The target is a bacterial polyketide cyclase.

Target sequence: MLEERAHVAAPASVAWSLLTDTQTWPRWGPSVRGVDTPSRFIGAGVRGRVQTAIGLWLPFEVDDWEPGAYWHWRVGGVAATGHRVNPLDATSCEVVLTMPAWAPFYRPVCRVAIDRIARLAAVQTAARRH

Starting binder sequence: MSKKITKAEEKWVFDNLIRLRNKSFPGKDRLIRRNIEFLKKSYEAWSEENKQNMYKFLRSMVLTQMEANAKREAEQ

Folding the sequences together gives this model.
Amino acid sequence: MLEERAHVAAPASVAWSLLTDTQTWPRWGPSVRGVDTPSRFIGAGVRGRVQTAIGLWLPFEVDDWEPGAYWHWRVGGVAATGHRVNPLDATSCEVVLTMPAWAPFYRPVCRVAIDRIARLAAVQTAARRH
Amino acid sequence: MSKKITKAEEKWVFDNLIRLRNKSFPGKDRLIRRNIEFLKKSYEAWSEENKQNMYKFLRSMVLTQMEANAKREAEQ
Repeated sequence: MLEERAHVAAPASVAWSLLTDTQTWPRWGPSVRGVDTPSRFIGAGVRGRVQTAIGLWLPFEVDDWEPGAYWHWRVGGVAATGHRVNPLDATSCEVVLTMPAWAPFYRPVCRVAIDRIARLAAVQTAARRH
Repeated sequence: MSKKITKAEEKWVFDNLIRLRNKSFPGKDRLIRRNIEFLKKSYEAWSEENKQNMYKFLRSMVLTQMEANAKREAEQ
């Protein structure tokens, strides 16, 4: 299991919302161009399809779910990424993305994704304060 | 007797990835086509376990797109 981590200057709930709101996935997931799901937010056992960067679709299923903390999915019939949010304090958290060791070429994709998540969460948090 | 991926199965997957990508987005992304061909070449040197995982993943992508295309045609 490979992983990437980032400190995020935002409450854990903000990072969690970005990770679970499928409408935001194309904004931070460089391998995601679109999502087709039964609901805007994912949850336990949700199945859908994700459109990859090359324009083709893959089926997915959320196969592990800890509300507010962690989820993992299978994509195209194989175990894919895991997504964890660890609160550090009321205004900051750590985000961890995990990926299968057989796909090390995906590590730079996760690095870009996690940096984008950190930026988006920080911007949203700053905008909310006024 | 573990299931090995035949050369015909590999050819089928990579040929259809290129065809389906080109059909859906004709002429728009020469870089993506080149990247698929590079992946195919790199894949040949991978361990059997890694080949199995990548093959399953790519086959799922091909079949999902074929099903989506067929559904669209049936709804005309």

Every structure and every effect on binding described here is a computed prediction, not a measurement.

## Variant 1

Q: What does Met61Arg, in the binder's third helix, do to the starting design?

A: Predicted binding is far weaker. Met61 rests against the target's Leu56 and Leu58, and with arginine the binder cannot be placed reliably. Burying a charge against two leucines is probably costly.

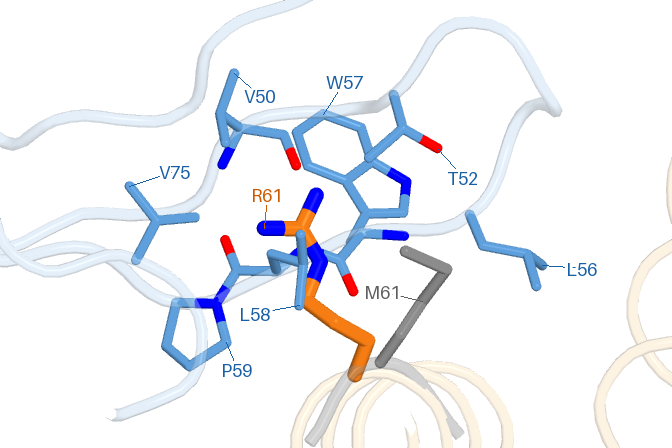
Met61Arg laid onto the earlier pose near target Leu56 and Leu58, with the old side chain gray, the new one orange and target residues blue. Each close-up shows one of several predicted models, with close polar atoms joined by dashes; a bond that most other predictions lack is treated as absent in the text.

## Variant 2

Q: How does the binder fare with Trp46Leu in a loop, plus Met54Tyr and Met61Leu in helix 3?

A: It is a poorer predicted binder than the start. Originally Trp46 meets target Phe105, Met54 meets target Trp102 and Phe105, and Met61 meets the two leucines. The variant has no dependable pose, and the three effects cannot be separated here.

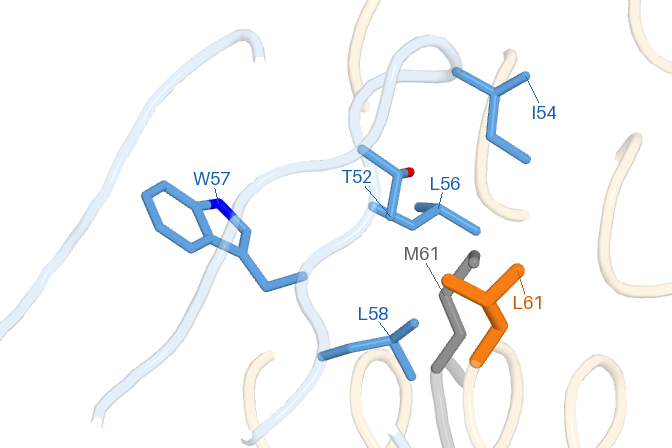
Met61Leu beside target Ile54, Leu56 and Leu58.

## Variant 3

Q: What follows from Met54Leu, Ser60Glu and Met61Leu, all in the binder's third helix?

A: The variant is far inferior to the start by the score. Both flexible methionines become branched, and a larger, charged residue replaces the serine lying against target Gly76. Any of these might spoil the fit, but the new arrangement is too uncertain to tell.

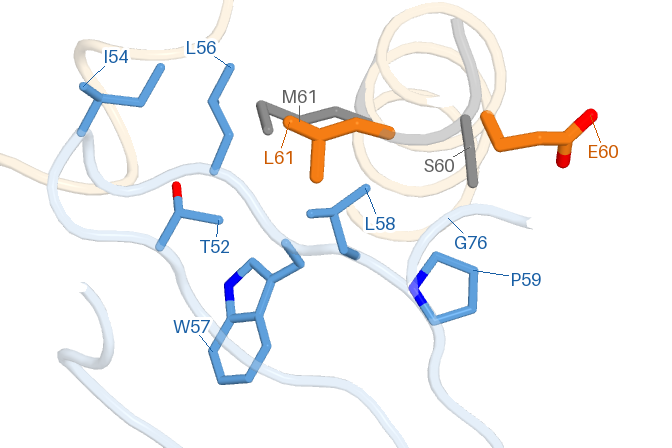
Met61Leu and Ser60Glu laid onto the earlier pose, near target Leu56, Leu58 and Gly76.

## Variant 4

Q: What is the effect of Arg21Ser in the binder's first helix?

A: It is predicted to be harmful to the starting design. Arg21 lies against target Ile54 and hydrogen bonds to its backbone. The shorter serine may fail to hold that contact in this design, though no reliable structure confirms it.

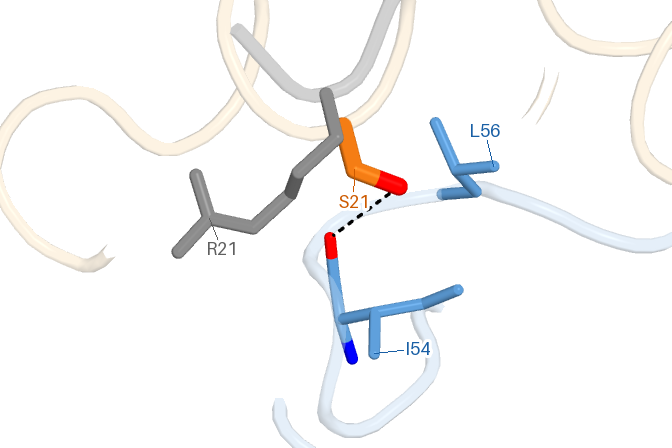
Arg21Ser beside target Ile54 and Leu56.

## Variant 5

Q: What does the binder change Met61Leu do by itself?

A: It gives a much poorer predicted binder, with no well-defined placement. Leucine is hydrophobic too, so the target's Leu56 and Leu58 seem to need methionine's slender, flexible shape. This change could be enough to explain variants 2 and 3.

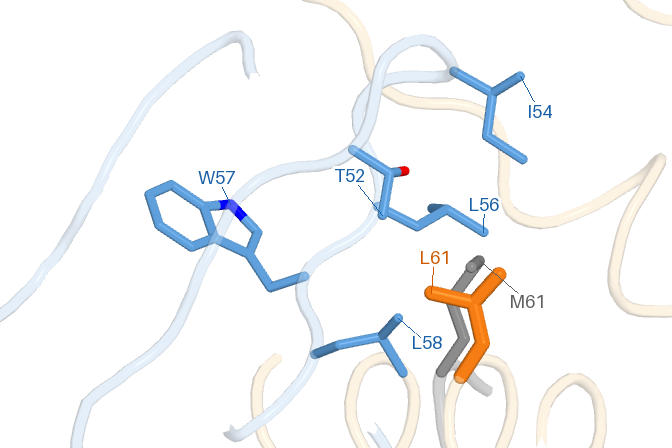
Met61Leu with target Thr52, Leu56 and Leu58.

## Variant 6

Q: How does Thr64Ile, in the binder's third helix, compare with the start?

A: By the score, it is far inferior. Thr64 nestles against target Arg49, Trp57 and Pro59. Isoleucine keeps the branching but adds bulk and drops the hydroxyl. Crowding is plausible, although the model offers no trustworthy pose.

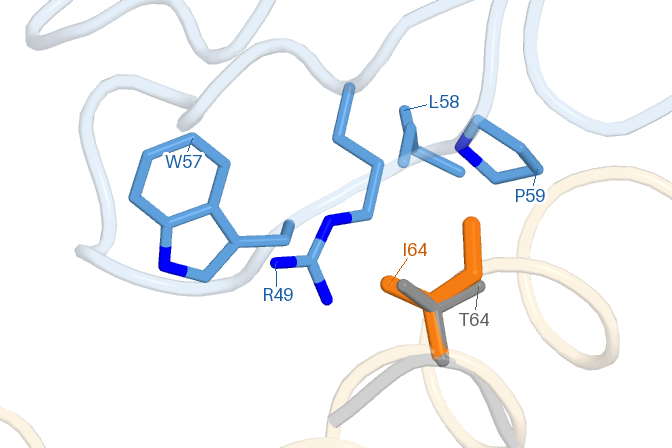
Thr64Ile laid onto the earlier pose, near target Arg49, Trp57 and Pro59.

## Variant 7

Q: What about Thr64Glu at the same binder position?

A: Predicted binding is again much weaker, and the pose is unresolved. Glutamate could in principle pair with target Arg49, but a long, charged side chain probably sits badly against Trp57 and Pro59. Both replacements suggest a site suited to compact threonine.

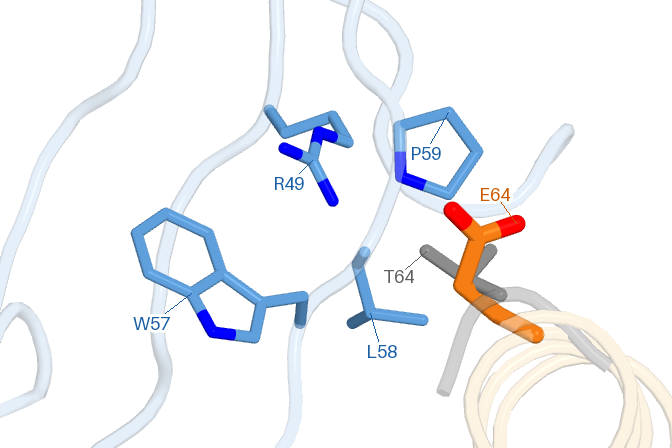
Thr64Glu beside target Arg49, Trp57 and Pro59.

## Variant 8

Q: What happens with Ala68Ile, one turn further along the binder's helix?

A: Predicted binding is far stronger, and this becomes the running best. Alanine only grazes target Arg49, whereas isoleucine packs against both Arg49 and Trp57, probably covering nonpolar surface that a methyl group cannot reach. Binder Phe57 also gains contact with target Trp102.

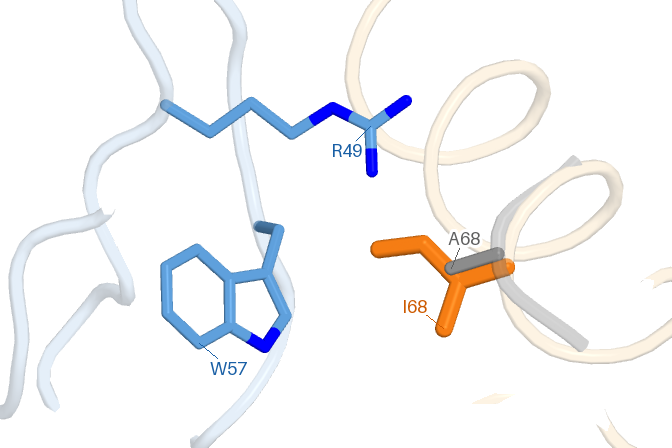
Ala68Ile beside target Arg49 and Trp57.

## Variant 9

Q: How does the running best respond to Asn53Glu in helix 3?

A: The change is predicted to be harmless but brings no gain, so it is not kept. Both side chains lie against target Trp102, which suggests that this contact tolerates extra length and a charge.

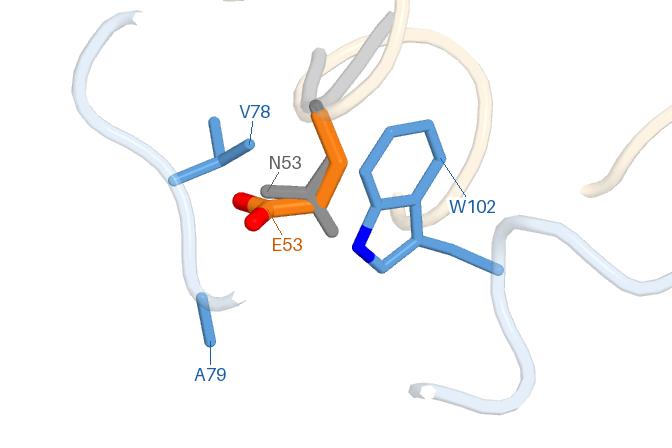
Asn53Glu near target Val78 and Trp102.

## Variant 10

Q: What does Phe57Leu do in the binder's third helix?

A: Predicted binding is about the same, and Phe57 stays. Its ring touches target Leu58, Val75, Val78 and Trp102, while leucine keeps Leu58 and Val75. Hydrophobic packing on that part of the patch appears sufficient.

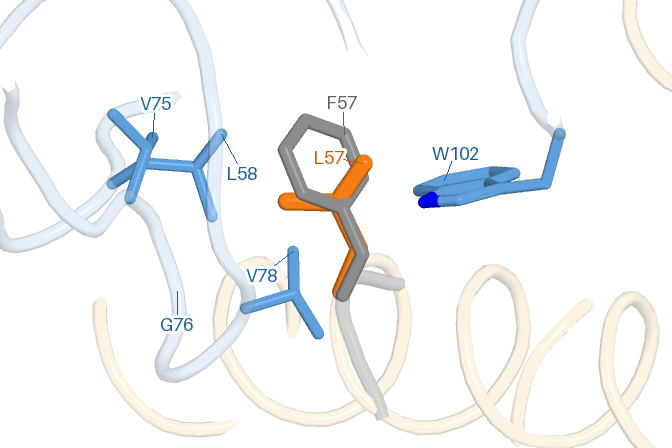
Phe57Leu among target Leu58, Val75, Val78 and Trp102.

## Variant 11

Q: What comes of combining the binder loop changes Phe25Leu and Trp46Leu with Asn53Gln in helix 3?

A: The result is a better predicted binder, and all three changes enter the running best. Phe25 lies on target Gly55 and Leu56, while Leu25 only brushes Arg33, Ile54 and Gly55. Leu46 keeps tryptophan's contact with target Phe105 and adds Pro104, and Gln53 stays on target Trp102.

Elsewhere, binder Leu20 gains contact with target Leu56, and binder Asn35 and Ile36 with target Ile54. Smaller loop residues may let the helices settle closer, but no single change can take the credit.

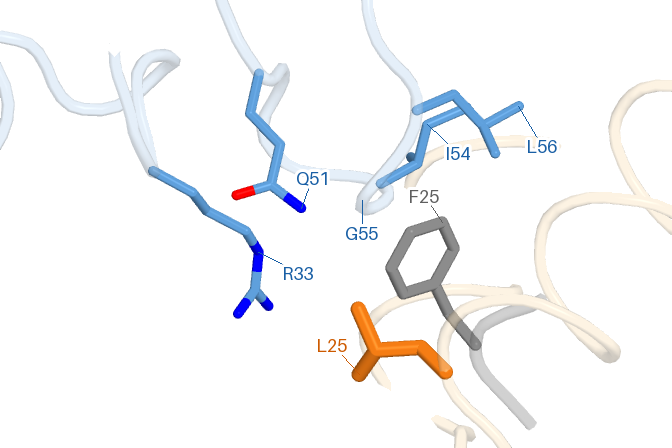
Phe25Leu near target Arg33, Ile54, Gly55 and Leu56.

## Variant 12

Q: How does the binder fare with Arg21Lys and Ser24Thr in helix 1, plus Met54Glu in helix 3?

A: It is far inferior to the running best by the score. Lys21 loses arginine's hold on target Ile54, and Thr24 hydrogen bonds to target Gln51 instead of the Gly55 backbone. Glu54 remains against target Trp102 and Phe105, while binder Leu46 leaves Phe105. A carboxylate pressed onto aromatic rings is a likely cost, though it is not tested alone.

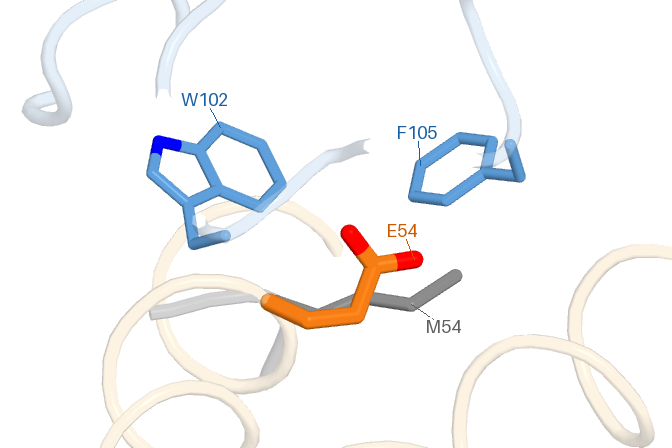
Met54Glu beside target Trp102 and Phe105.

## Variant 13

Q: What do Ile32Asn, Asn35Ile and Ser42Ala do in the binder's second helix?

A: Together they are predicted to be harmless, and the running best stands. Asn32 nearly lets go of target Ile54, while binder positions 35 and 42 stay on target Ile54 and Phe105 respectively. Binder Ile36 and Leu46 lose their packing on those same residues. The contacts do not explain why these losses cost so little.

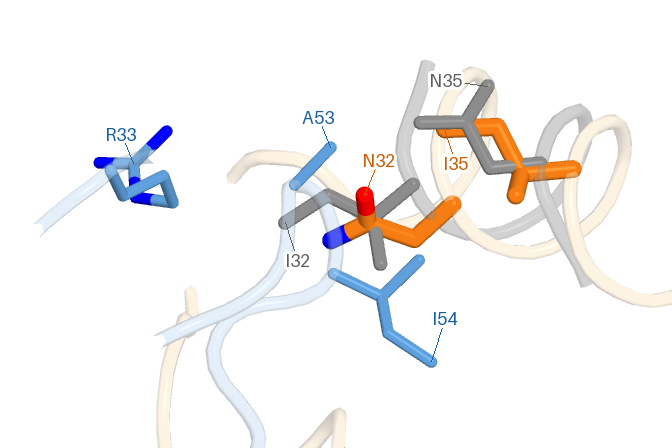
Asn35Ile and Ile32Asn near target Arg33, Ala53 and Ile54.

## Variant 14

Q: What happens when the binder takes Leu17Asp and Leu20Ile in helix 1, along with Phe57Tyr in helix 3?

A: Predicted binding becomes far weaker. Asp17 loses leucine's faint contact with target Ile54 and Leu56, while Ile20 and Tyr57 keep their predecessors' partners. Binder Leu25 gains packing on target Ile54, but binder Ile32, Asn35 and Ile36 all lose it. The new charge may unsettle this hydrophobic region, though altered branching or a buried tyrosine hydroxyl could also contribute.

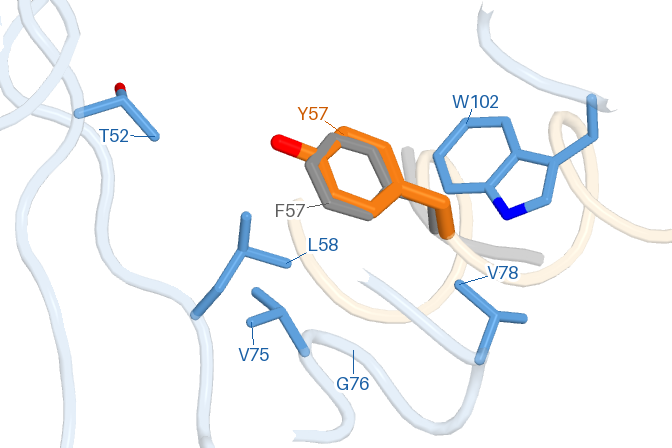
Phe57Tyr among target Leu58, Val75, Val78 and Trp102.

## Variant 15

Q: How does the binder change Phe57Met compare with the running best?

A: The two are about level by the score, so Phe57 remains. Methionine reaches the same target residues: Leu58, Val75, Val78 and Trp102. As with leucine, hydrophobic character seems to matter more here than an aromatic ring.

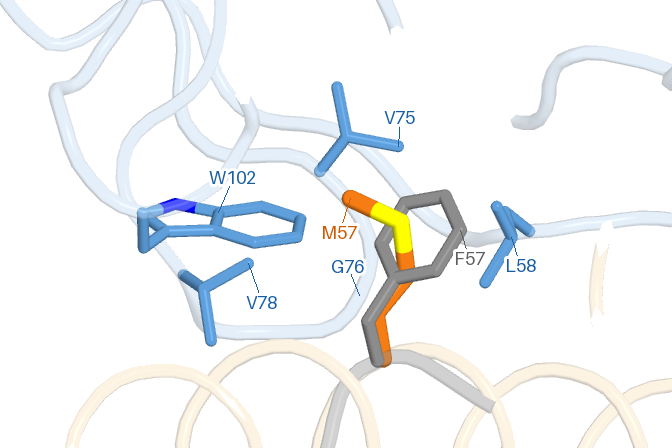
Phe57Met among target Leu58, Val75, Val78 and Trp102.

## Variant 16

Q: What is the effect of Ser24Gln in the binder's first helix?

A: Predicted binding hardly moves, and the change is not carried forward. Glutamine preserves serine's hydrogen bond to the backbone of target Gly55 and adds packing on Leu56. That gain may be offset as binder Ile36 and Leu46 slip off target Ile54 and Phe105.

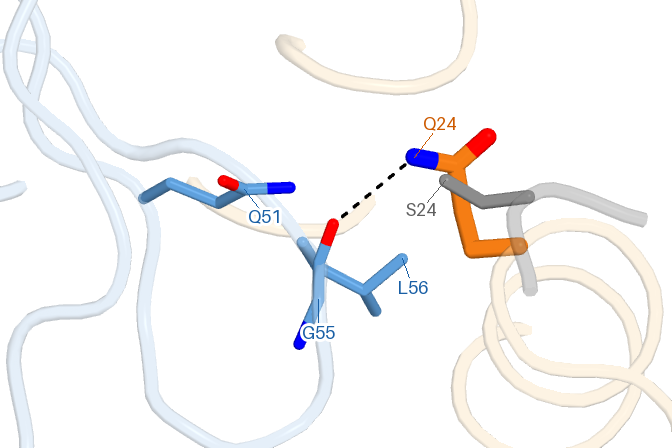
Ser24Gln beside target Gln51, Gly55 and Leu56.

## Variant 17

Q: What does Arg21Ser do in helix 1 of the current running best?

A: Here it is predicted to be helpful, giving a new running best. In this design Arg21 only packs against target Ile54, whereas serine also hydrogen bonds to its backbone. Binder Leu25 gains packing on target Ile54 and binder Met61 on target Thr52, while binder Ile32 loosens from Ile54.

In variant 4, arginine already makes that hydrogen bond, so serine has less to offer. This may be why the same change has opposite outcomes.

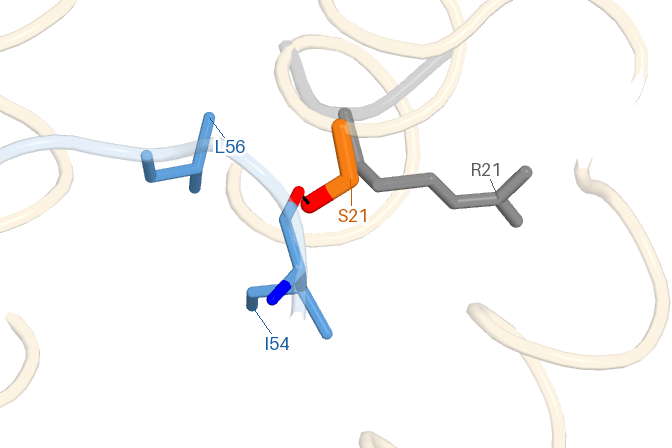
Arg21Ser with target Ile54 and Leu56.

## Variant 18

Q: How does the binder fare with Leu25Tyr in a loop, Ile32Phe in helix 2 and Ile68Val in helix 3?

A: It is a poorer predicted binder than the running best. Tyr25 keeps target Gly55 but trades Arg33 and Ile54 for a hydrogen bond to Gln51. Phe32 spreads over target Arg33, Ala53, Ile54 and Gly55, where isoleucine only skims Ile54. Binder Leu17 gains target Ile54, and binder Asn35 leaves it to hydrogen bond to the Ala53 backbone.

Meanwhile, Val68 loses target Trp57 and scarcely reaches Arg49, much like the original alanine. That loss may outweigh the new contacts, though this variant does not isolate it.

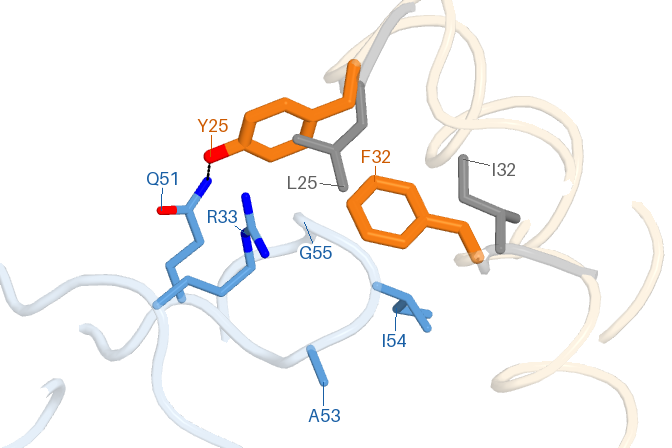
Leu25Tyr and Ile32Phe near target Arg33, Gln51, Ile54 and Gly55.

## Variant 19

Q: What does Ile68Trp do in the binder's third helix?

A: Predicted binding is weaker, so Ile68 stays. Tryptophan keeps the contact with target Trp57 but gives up Arg49. Its broad, rigid ring apparently cannot fit against both as isoleucine does.

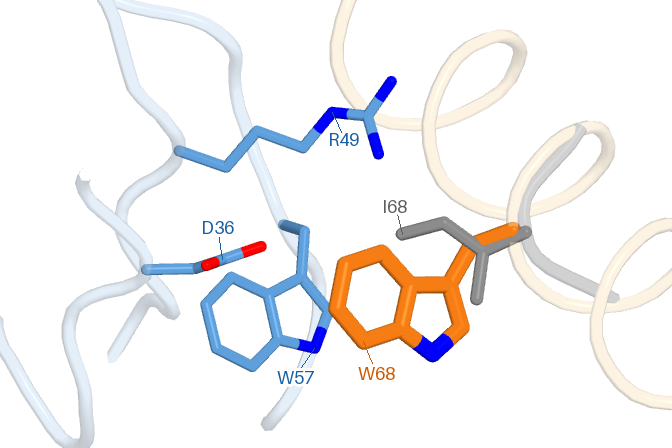
Ile68Trp near target Asp36, Arg49 and Trp57.

## The overall best

Variant 17 is the best design, and a far better predicted binder than the start. It carries Arg21Ser, Phe25Leu, Trp46Leu, Asn53Gln and Ala68Ile.

Final binder sequence: MSKKITKAEEKWVFDNLIRLSNKSLPGKDRLIRRNIEFLKKSYEALSEENKQQMYKFLRSMVLTQMEINAKREAEQ

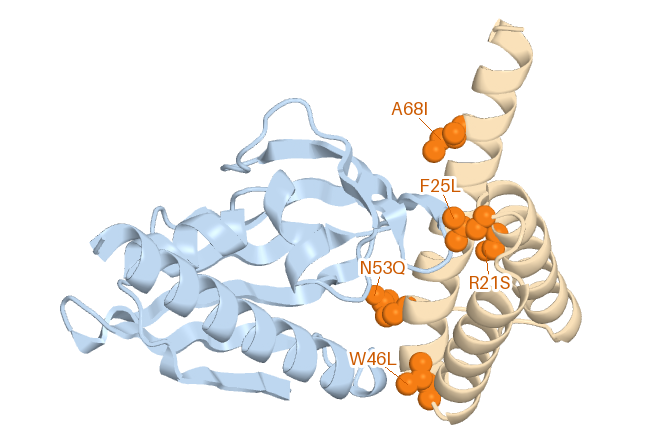
The final complex, with the target pale blue, the binder pale orange and side chains that differ from the start as orange spheres.

## What the target wants

The predictions favor a closely fitted third helix along the target strand from Leu56 to Pro59. On the binder, that means flexible methionine at 61, compact threonine at 64, and isoleucine at 68 to reach both target Arg49 and Trp57. Binder position 57 is more forgiving, accepting phenylalanine, leucine or methionine.

Near target Ile54 and Gly55, the favored binder combines packing by Leu25 with a backbone hydrogen bond from position 21, where serine's value depends on the surrounding design. Against target Trp102 and Phe105, it places hydrophobic Met54 and Leu46, though neither position is varied alone. Binder positions 24 and 53 tolerate some other polar side chains.

The predictions argue against arginine or leucine at binder position 61, isoleucine or glutamate at 64, and alanine or tryptophan at 68. Less certainly, they also disfavor acidic residues at 17 and 54, beside the target's hydrophobic patches.